# A nanobody interface with a DUF1033 family protein from Macrococcus

## The starting design

The starting design is a 116-residue nanobody directed at a DUF1033 family protein from Macrococcus, possibly a single domain of it. All structures and effects on binding described here come from computation, with no laboratory measurement behind them.

Target: MFQIKIMRADYEGWWLFEDWQEKVVLTKTFETRAEFMAGYQKQLIDLRQQYPNEVIGKYNIHAFYKNCELEFCEECDEDVQIYHSVIPLENGDVLQDGKLCKCIN

Starting nanobody: QVQLQESGGGLVQAGGSLRLSCVASGRSTSSDIMVWFRQAPGKERKFVAAITLSSTSYAESVKGRFTISRDNAKNTVHLQMNSLKPEDTAVYYCHSLYRRGYLSYWGKGTQVTVSS

A model of the two together, with the target as the first chain:
Amino acid sequence: MFQIKIMRADYEGWWLFEDWQEKVVLTKTFETRAEFMAGYQKQLIDLRQQYPNEVIGKYNIHAFYKNCELEFCEECDEDVQIYHSVIPLENGDVLQDGKLCKCIN
Amino acid sequence: QVQLQESGGGLVQAGGSLRLSCVASGRSTSSDIMVWFRQAPGKERKFVAAITLSSTSYAESVKGRFTISRDNAKNTVHLQMNSLKPEDTAVYYCHSLYRRGYLSYWGKGTQVTVSS
């Protein structure tokens, strides 16, 4: 079973902080690797149409943001950037090795 | 703007413990993502642990053995390392990531050597 989880947080999703699943706002489930790979690429394409900024970090995880989407962090006494990240999973485990791809393997 | 100084490294036998500290100066780092990385000889730097205000993240190889914590009053981050193994031998680096923009800072590192 494959999943894509979209998270909204004040940090990029590739950090996988212990609370990251509490930040998930959308989950998509796929039965085959082929369906999952197509859905993952479509998700990235759709987010690129909505967000002007895209960064890629650890485990080849993508995060998207708009400069003006900030939230006030009372504990920090400042505004912090909000990120939308696409987390790929296989059988409940985050795919951390970056082999989602586009590669012919 | 931010200066990071690690301490607490040293030589320890396998199964032992060490506590690393990273003191920041220049500004408060309470809102930063604070990270420990390590680098074994001839290898790339690898993620060990990270902390935000209220949450932590660990590399799989250290879960259950290492604990990251933060003392905002002292502008300090700690890494408690228990049940140490020879493969934990590395230079440990403190890393600070500012959460608005991509400004980051590195410490100079502290050596940890675990003998069998």

Residues are numbered sequentially along each chain, without an antibody numbering scheme.

The nanobody gathers Ile33 and Val35 of CDR1, framework Phe47, Ala50 of CDR2 and Leu97 of CDR3 around the target's Trp15. Ile33, Ala50, Thr52 and Ser57 lie against the neighboring target Phe17, while Ser55 and Thr56 hydrogen-bond to the target's acidic Glu18–Asp19 stretch. The binder's Arg99 forms a salt bridge with target Asp10, and its Ser31 and Leu53 reach a second patch around target Cys76.

Each round alters the baseline, meaning the best design so far, and is compared with it.

## CDR2 and the edge of CDR1

Round 1 combines Ser55Arg and Ser57Ala for a predicted gain, and the pair enters the baseline. Ser55 hydrogen-bonds to target Glu18 and Asp19, whereas arginine forms salt bridges with Asp10 and Asp19 and lies against Tyr11 and Phe17, though close to the like-charged Lys23. Ala57 gives up a hydrogen bond to the target's Trp15 backbone but keeps touching Phe17. Charge pairing is a plausible source of the gain, but neither replacement is isolated.

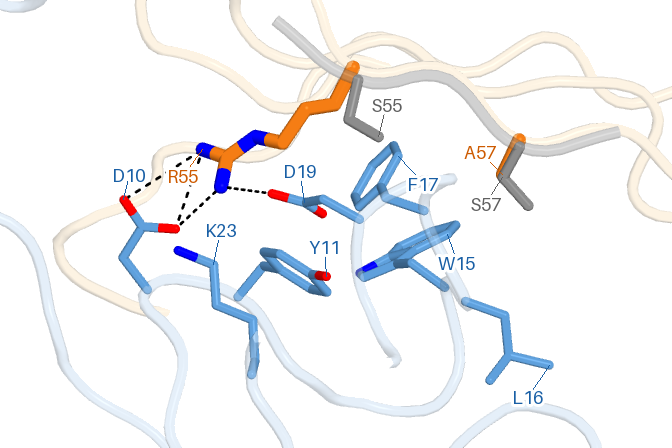
Ser55Arg and Ser57Ala near target Asp10, Phe17 and Asp19, with old side chains gray, new ones orange and target residues blue. In every panel, a dashed line is a polar contact in that particular model; the text goes by what most predictions agree on, which may be fewer bonds.

In round 2, Thr52Ile with Tyr98Thr ranks about the same, so the baseline stands. Isoleucine adds target Tyr11 to the existing Phe17 contact, and CDR3 position 98 loses a marginal contact with target Glu78. The extra nonpolar contact brings no evident net benefit.

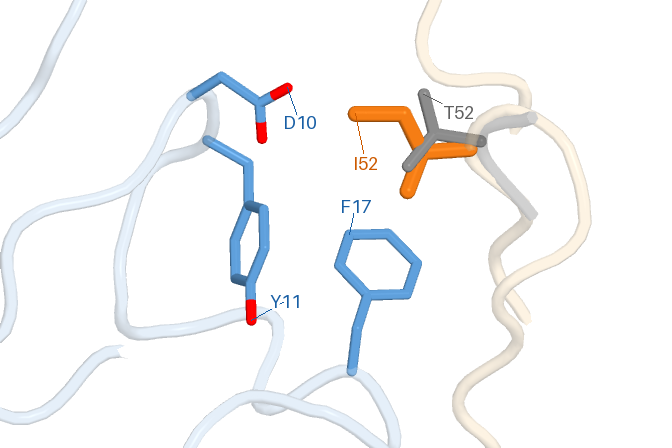
Thr52Ile beside target Asp10, Tyr11 and Phe17.

Thr29Val, in round 3, leaves predicted affinity essentially unchanged and is not kept. Neither side chain at this CDR1 position engages the target consistently.

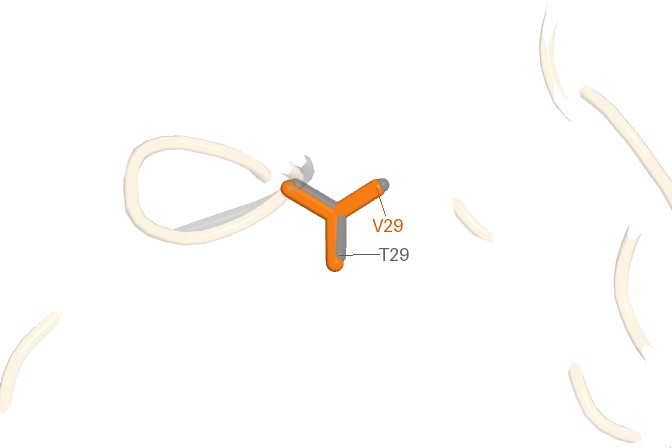
Thr29Val, with no target residue near enough to draw.

Round 4 introduces Thr56Ile, which ranks worse. Thr56 bonds to target Glu18 through a backbone-to-backbone hydrogen bond and one further hydrogen bond, while isoleucine only grazes Phe17 and Glu18. Isoleucine has the same backbone groups, so its bulkier, nonpolar side chain probably disturbs the close approach of the two chains.

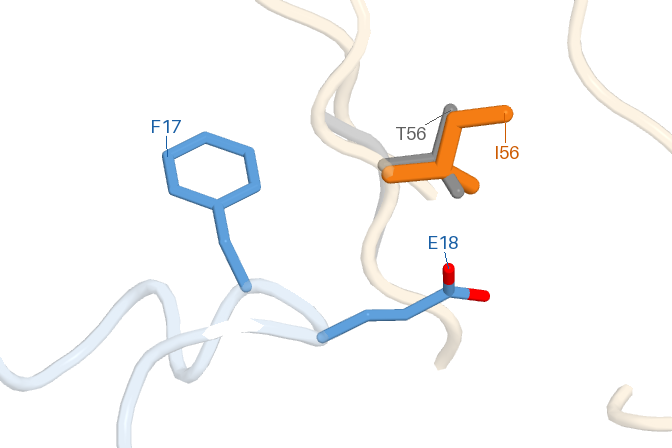
Thr56Ile next to target Phe17 and Glu18.

With Arg55Met in round 5, predicted affinity falls steeply. The variant cannot be placed reliably on the target, so its contacts are unknown. Methionine is long but uncharged and cannot reproduce the salt bridges to target Asp10 and Asp19, which suggests that length alone is insufficient here.

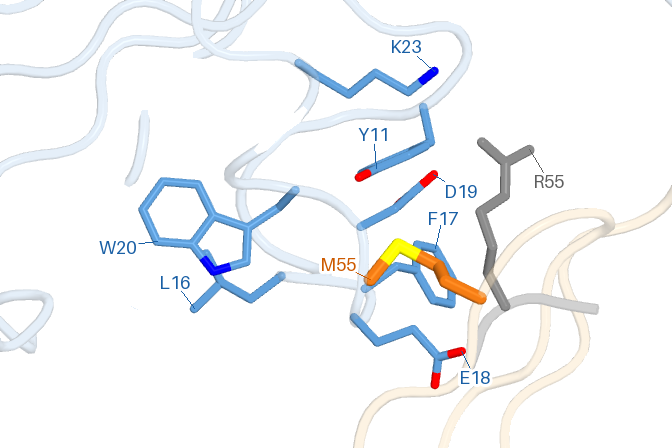
Arg55Met laid onto the earlier design's pose, near target Tyr11, Phe17, Asp19 and Lys23.

Round 6 tests Ala50Gly, and it is expected to reduce affinity. The alanine methyl group rests against target Trp15 and Phe17, whereas glycine retains only a faint contact with Phe17. Removing the methyl likely leaves a gap beside the two rings.

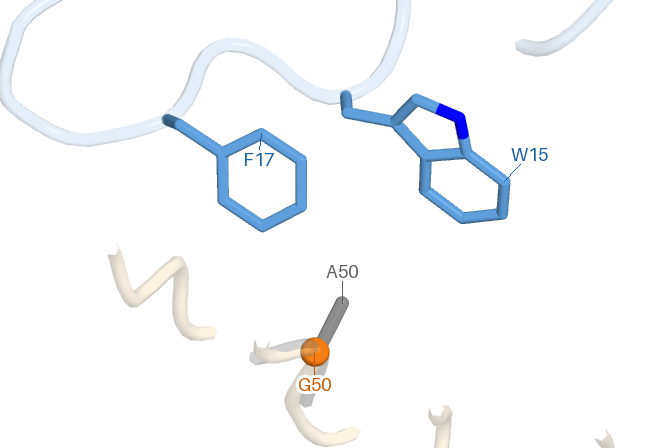
Ala50Gly beside target Trp15 and Phe17.

## The Cys76 patch and the aromatic core

Ser31Leu and Arg99Tyr together give a predicted loss in round 7. Leu31 touches target Cys76, Glu78 and Val80 but lacks serine's hydrogen bond to Glu78. Tyr99 keeps a hydrogen bond to the target's Asp10 backbone and adds one to Gln81, at the cost of the Asp10 salt bridge. The pose also shifts, and the loss cannot be assigned to either replacement.

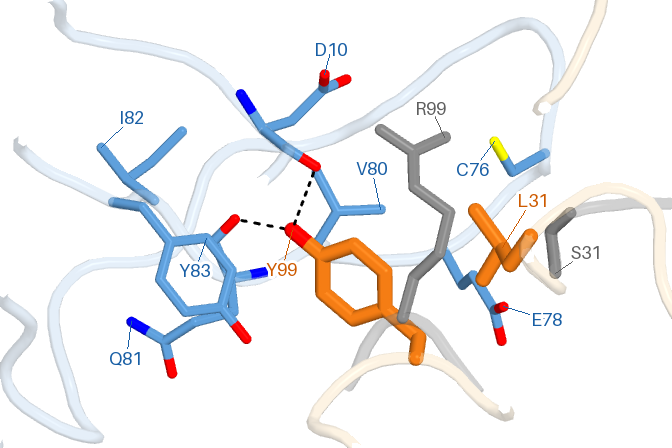
Ser31Leu and Arg99Tyr among target Asp10, Cys76, Glu78, Val80 and Gln81.

Round 8 pairs Ala50Ser with Leu53Tyr and ranks far worse. No dependable binding arrangement emerges. In the baseline, Ala50 meets target Trp15 and Phe17, and Leu53 meets Glu75 and Cys76. A hydroxyl in the first, nonpolar setting or a large ring in the second could be responsible.

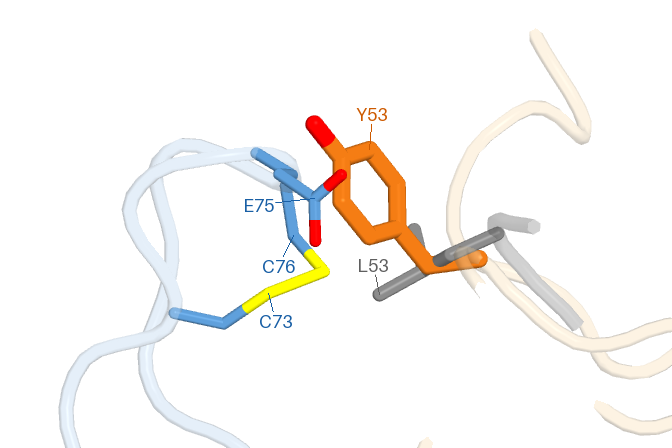
Leu53Tyr laid onto the earlier design's pose, near target Cys73, Glu75 and Cys76.

In round 9, Ile51Phe with Ala57Tyr produces a large predicted loss. The position of this variant on the target is also uncertain. Baseline Ile51 only brushes target Phe17, while Ala57 sits directly against it. A ring at 57 may not fit, although Phe51 could equally disturb the nanobody's own packing.

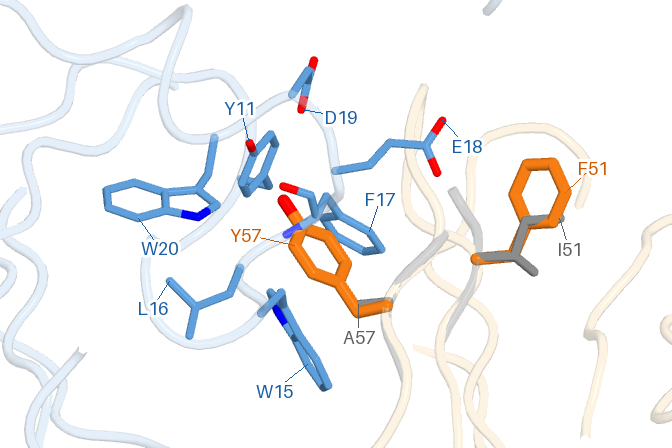
Ile51Phe and Ala57Tyr laid onto the earlier design's pose, near target Trp15, Leu16 and Phe17.

## Around Asp10, Phe17 and Asp19

Round 10 makes the single replacement Thr52Tyr, which is expected to enhance affinity and joins the baseline. Threonine touches only target Phe17. Tyrosine spans Asp10, Tyr11 and Phe17 and hydrogen-bonds to Asp10, while the binder's Arg99 loses its salt bridge to that aspartate. A ring with a polar tip appears well matched to a site that mixes aromatic and acidic groups.

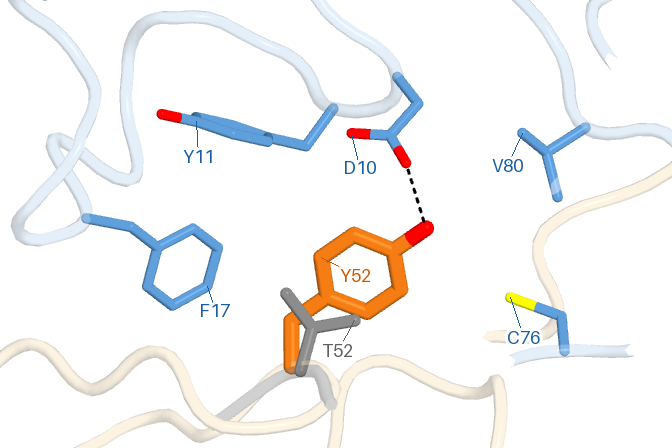
Thr52Tyr beside target Asp10, Tyr11 and Phe17.

Arg55Lys and Leu97Glu rank better in round 11, and both are carried forward. Lysine keeps the salt bridge to target Asp19 and the Phe17 contact, while dropping arginine's links to Asp10 and Tyr11 and its proximity to Lys23. Glu97 still lies against target Trp15 but brings a negative charge near Glu12, and the binder's Ile33 gains contact with Phe17. Relief of repulsion from Lys23 may contribute, but these mixed changes do not clearly explain the result.

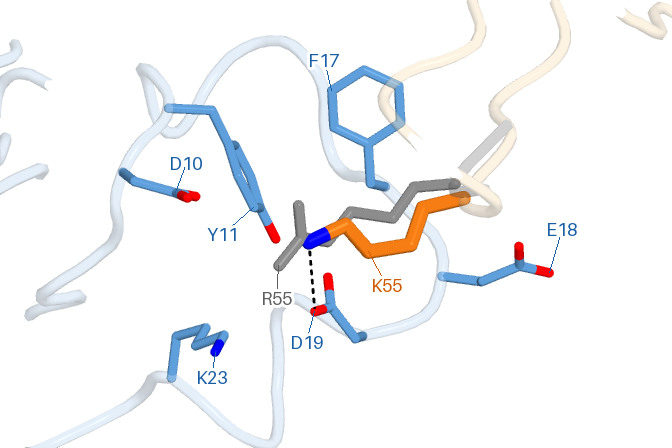
Arg55Lys near target Asp10, Phe17, Asp19 and Lys23.

Round 12 combines Tyr52Ile and Lys55Ser, and predicted affinity falls sharply. Ile52 still touches target Tyr11 and Phe17 but cannot hydrogen-bond to Asp10. Ser55 reduces the salt bridge with target Asp19 to a neutral hydrogen bond. The binder's Arg99 regains its Asp10 salt bridge, which evidently does not compensate.

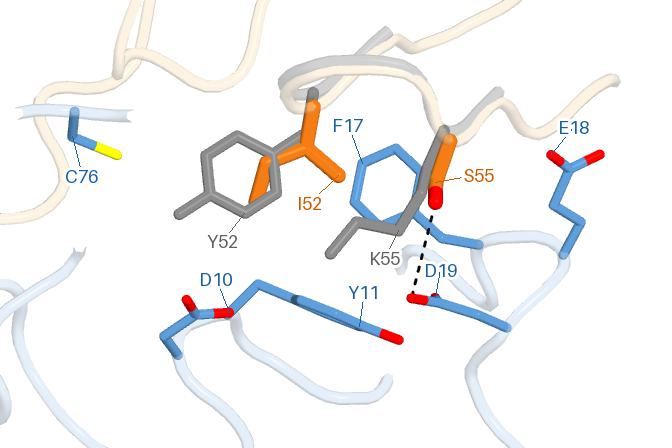
Tyr52Ile and Lys55Ser near target Asp10, Tyr11, Phe17 and Asp19.

Ser54Tyr is expected to hurt in round 13. Both side chains at this CDR2 position make only glancing contact with target Glu18, so the contacts offer no explanation.

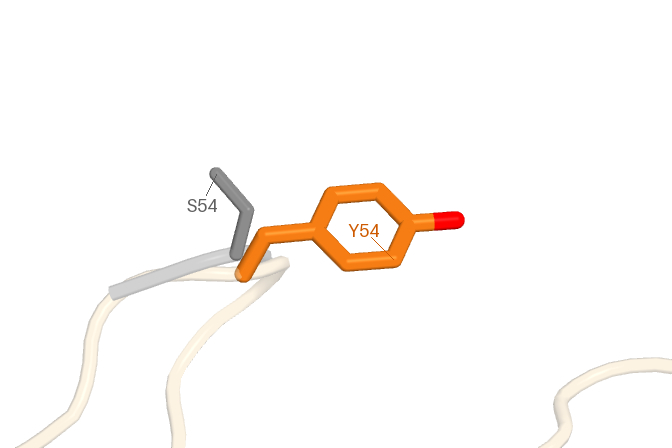
Ser54Tyr, with no target residue near enough to draw.

## The Trp15 surface and its surroundings

In round 14, Val35Pro with Tyr102Lys ranks about level with the baseline and is not adopted. Proline preserves valine's contact with target Trp15. In CDR3, Lys102 loses tyrosine's contact with target Tyr65 and its hydrogen bond to Gln81. Those interactions seem dispensable, unless the two replacements offset each other.

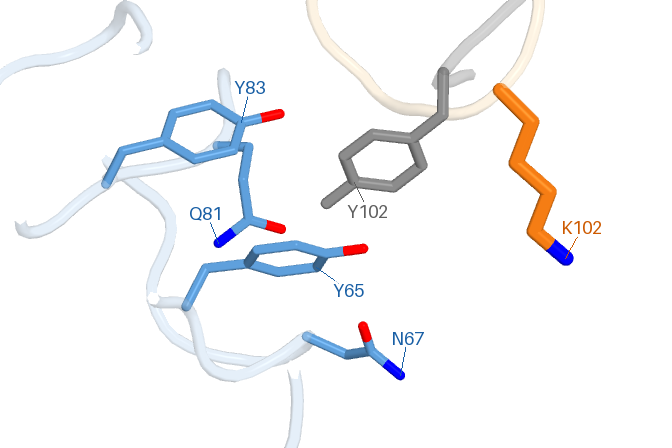
Tyr102Lys near target Tyr65, Asn67, Gln81 and Tyr83.

Round 15 restores two starting residues, Tyr52Thr and Ala57Ser, and the result is a predicted loss. Thr52 keeps only target Phe17, giving up Asp10 and Tyr11, while Ser57 hydrogen-bonds to the target backbone at Trp15 and Leu16. Around that tryptophan, the binder's Phe37 gains contact, Ala50 loses it, and Glu97 trades packing for a hydrogen bond. Arg99 again pairs with target Asp10. The outcome agrees with round 10 in favoring tyrosine, but leaves the effect of Ser57 unresolved.

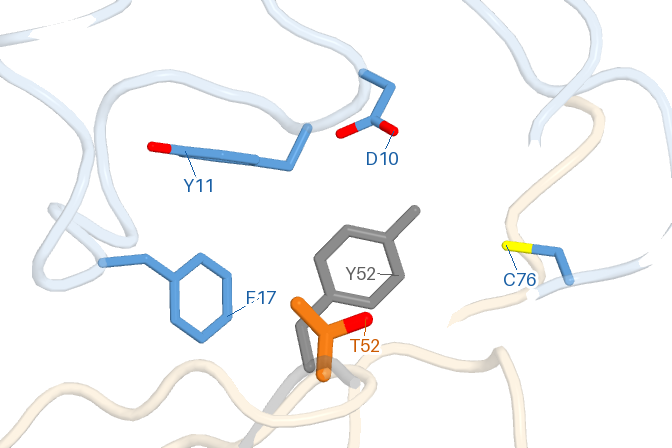
Tyr52Thr beside target Asp10, Tyr11 and Phe17.

Ala57Leu with Tyr98Thr ranks far worse in round 16. Leucine touches target Trp15 as well as Phe17, but the binder's Phe47 loses Trp15 and Thr56 loses its backbone pairing with Glu18. Thr98 again drops the marginal contact with target Glu78. Since Tyr98Thr was part of a neutral pair in round 2, crowding by Leu57 is the likelier cause.

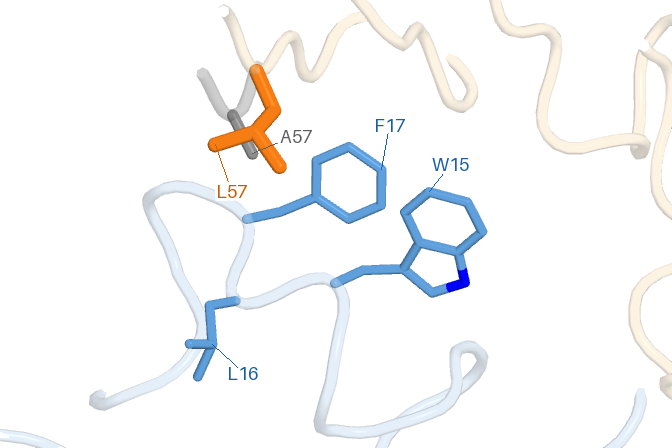
Ala57Leu against target Trp15, Leu16 and Phe17.

Round 17 introduces Tyr52Arg, which is expected to reduce affinity. Arginine forms a salt bridge with target Asp10 and still touches Phe17, but loses Tyr11. Charge pairing apparently cannot substitute for tyrosine's combination of broad packing and a hydrogen bond.

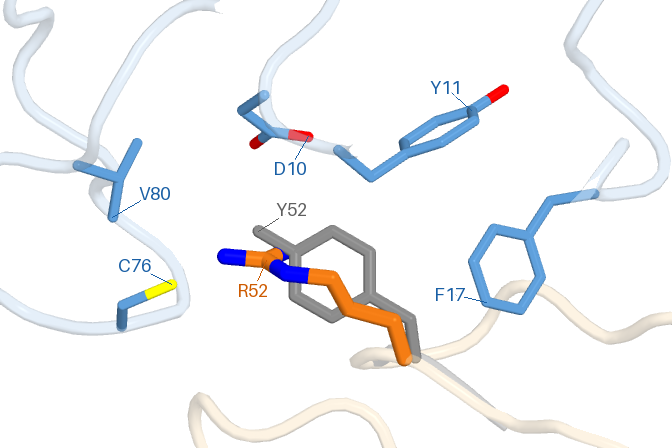
Tyr52Arg beside target Asp10, Tyr11 and Phe17.

In round 18, Thr56Ile is applied to the current baseline and ranks worse. As in round 4, the hydrogen bonds to target Glu18 give way to slight contact with Phe17 and Glu18. A new contact between the binder's Lys55 and target Tyr11 does not make up the difference.

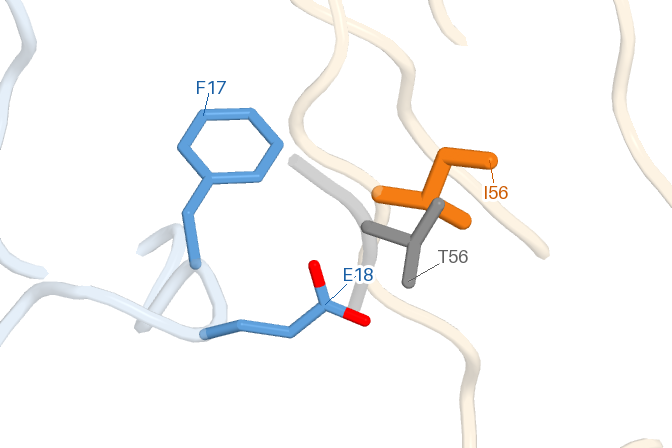
Thr56Ile next to target Phe17 and Glu18.

With Ile33Phe in round 19, predicted affinity falls. Phenylalanine retains target Trp15 and Phe17 and adds Tyr11, so lost contacts do not account for the result. The larger, rigid ring may fit this space less comfortably.

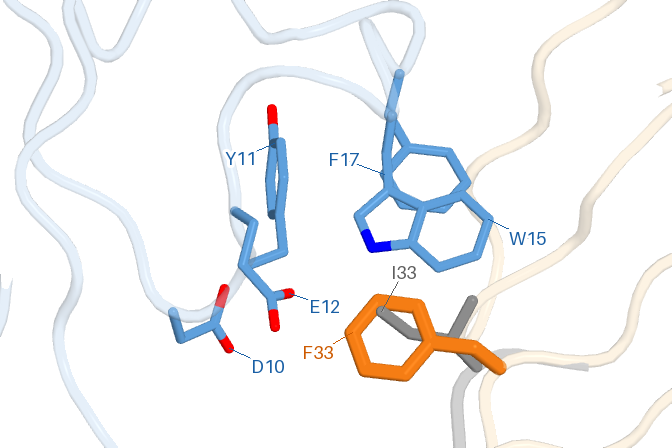
Ile33Phe among target Tyr11, Trp15 and Phe17.

## The resulting design

The best design overall is the baseline from round 11, which differs from the start by Thr52Tyr, Ser55Lys, Ser57Ala and Leu97Glu. It ranks far better than the starting nanobody, and its interface is predicted with confidence.

Final nanobody: QVQLQESGGGLVQAGGSLRLSCVASGRSTSSDIMVWFRQAPGKERKFVAAIYLSKTAYAESVKGRFTISRDNAKNTVHLQMNSLKPEDTAVYYCHSEYRRGYLSYWGKGTQVTVSS

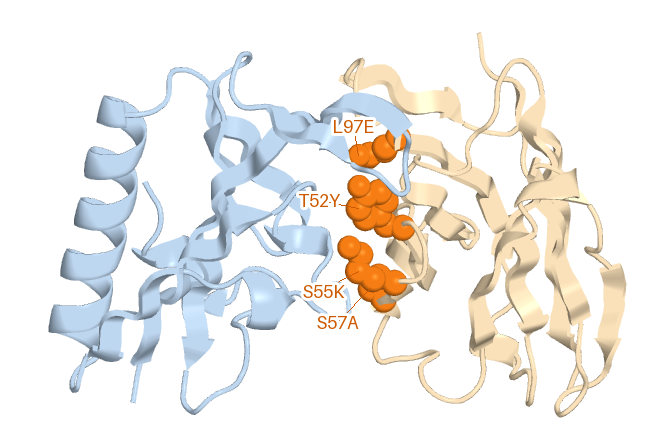
The whole final complex, with the target pale blue, the binder pale orange and side chains that differ from the start as orange spheres.

## What the target wants from a binder

The predictions favor a close, largely nonpolar fit around the target's Trp15 and Phe17, supplied by binder Ile33, Val35, Phe47, Ala50 and Ala57. Alanine is preferred to glycine at 50, and isoleucine to phenylalanine at 33. Position 57 appears to need a small side chain, since both paired replacements that enlarge it bring large predicted losses.

Along the acidic border of this patch, the predictions favor tyrosine at binder position 52 to span target Asp10, Tyr11 and Phe17, a positive side chain at 55 to pair with Asp19, and threonine at 56 to preserve the backbone pairing with Glu18. Binder Ser31 and Leu53 are best retained at the Cys76 patch, although they are tested only in pairs. Glu97 has no demonstrated benefit of its own, and positions 29, 98 and 102 seem less demanding.

The models argue against uncharged residues at 55, arginine at 52, tyrosine at 54, isoleucine at 56 and added bulk at 33 or 57. Extra contacts do not by themselves raise predicted affinity, especially when they displace the existing fit around the target's Trp15, Phe17 and Glu18.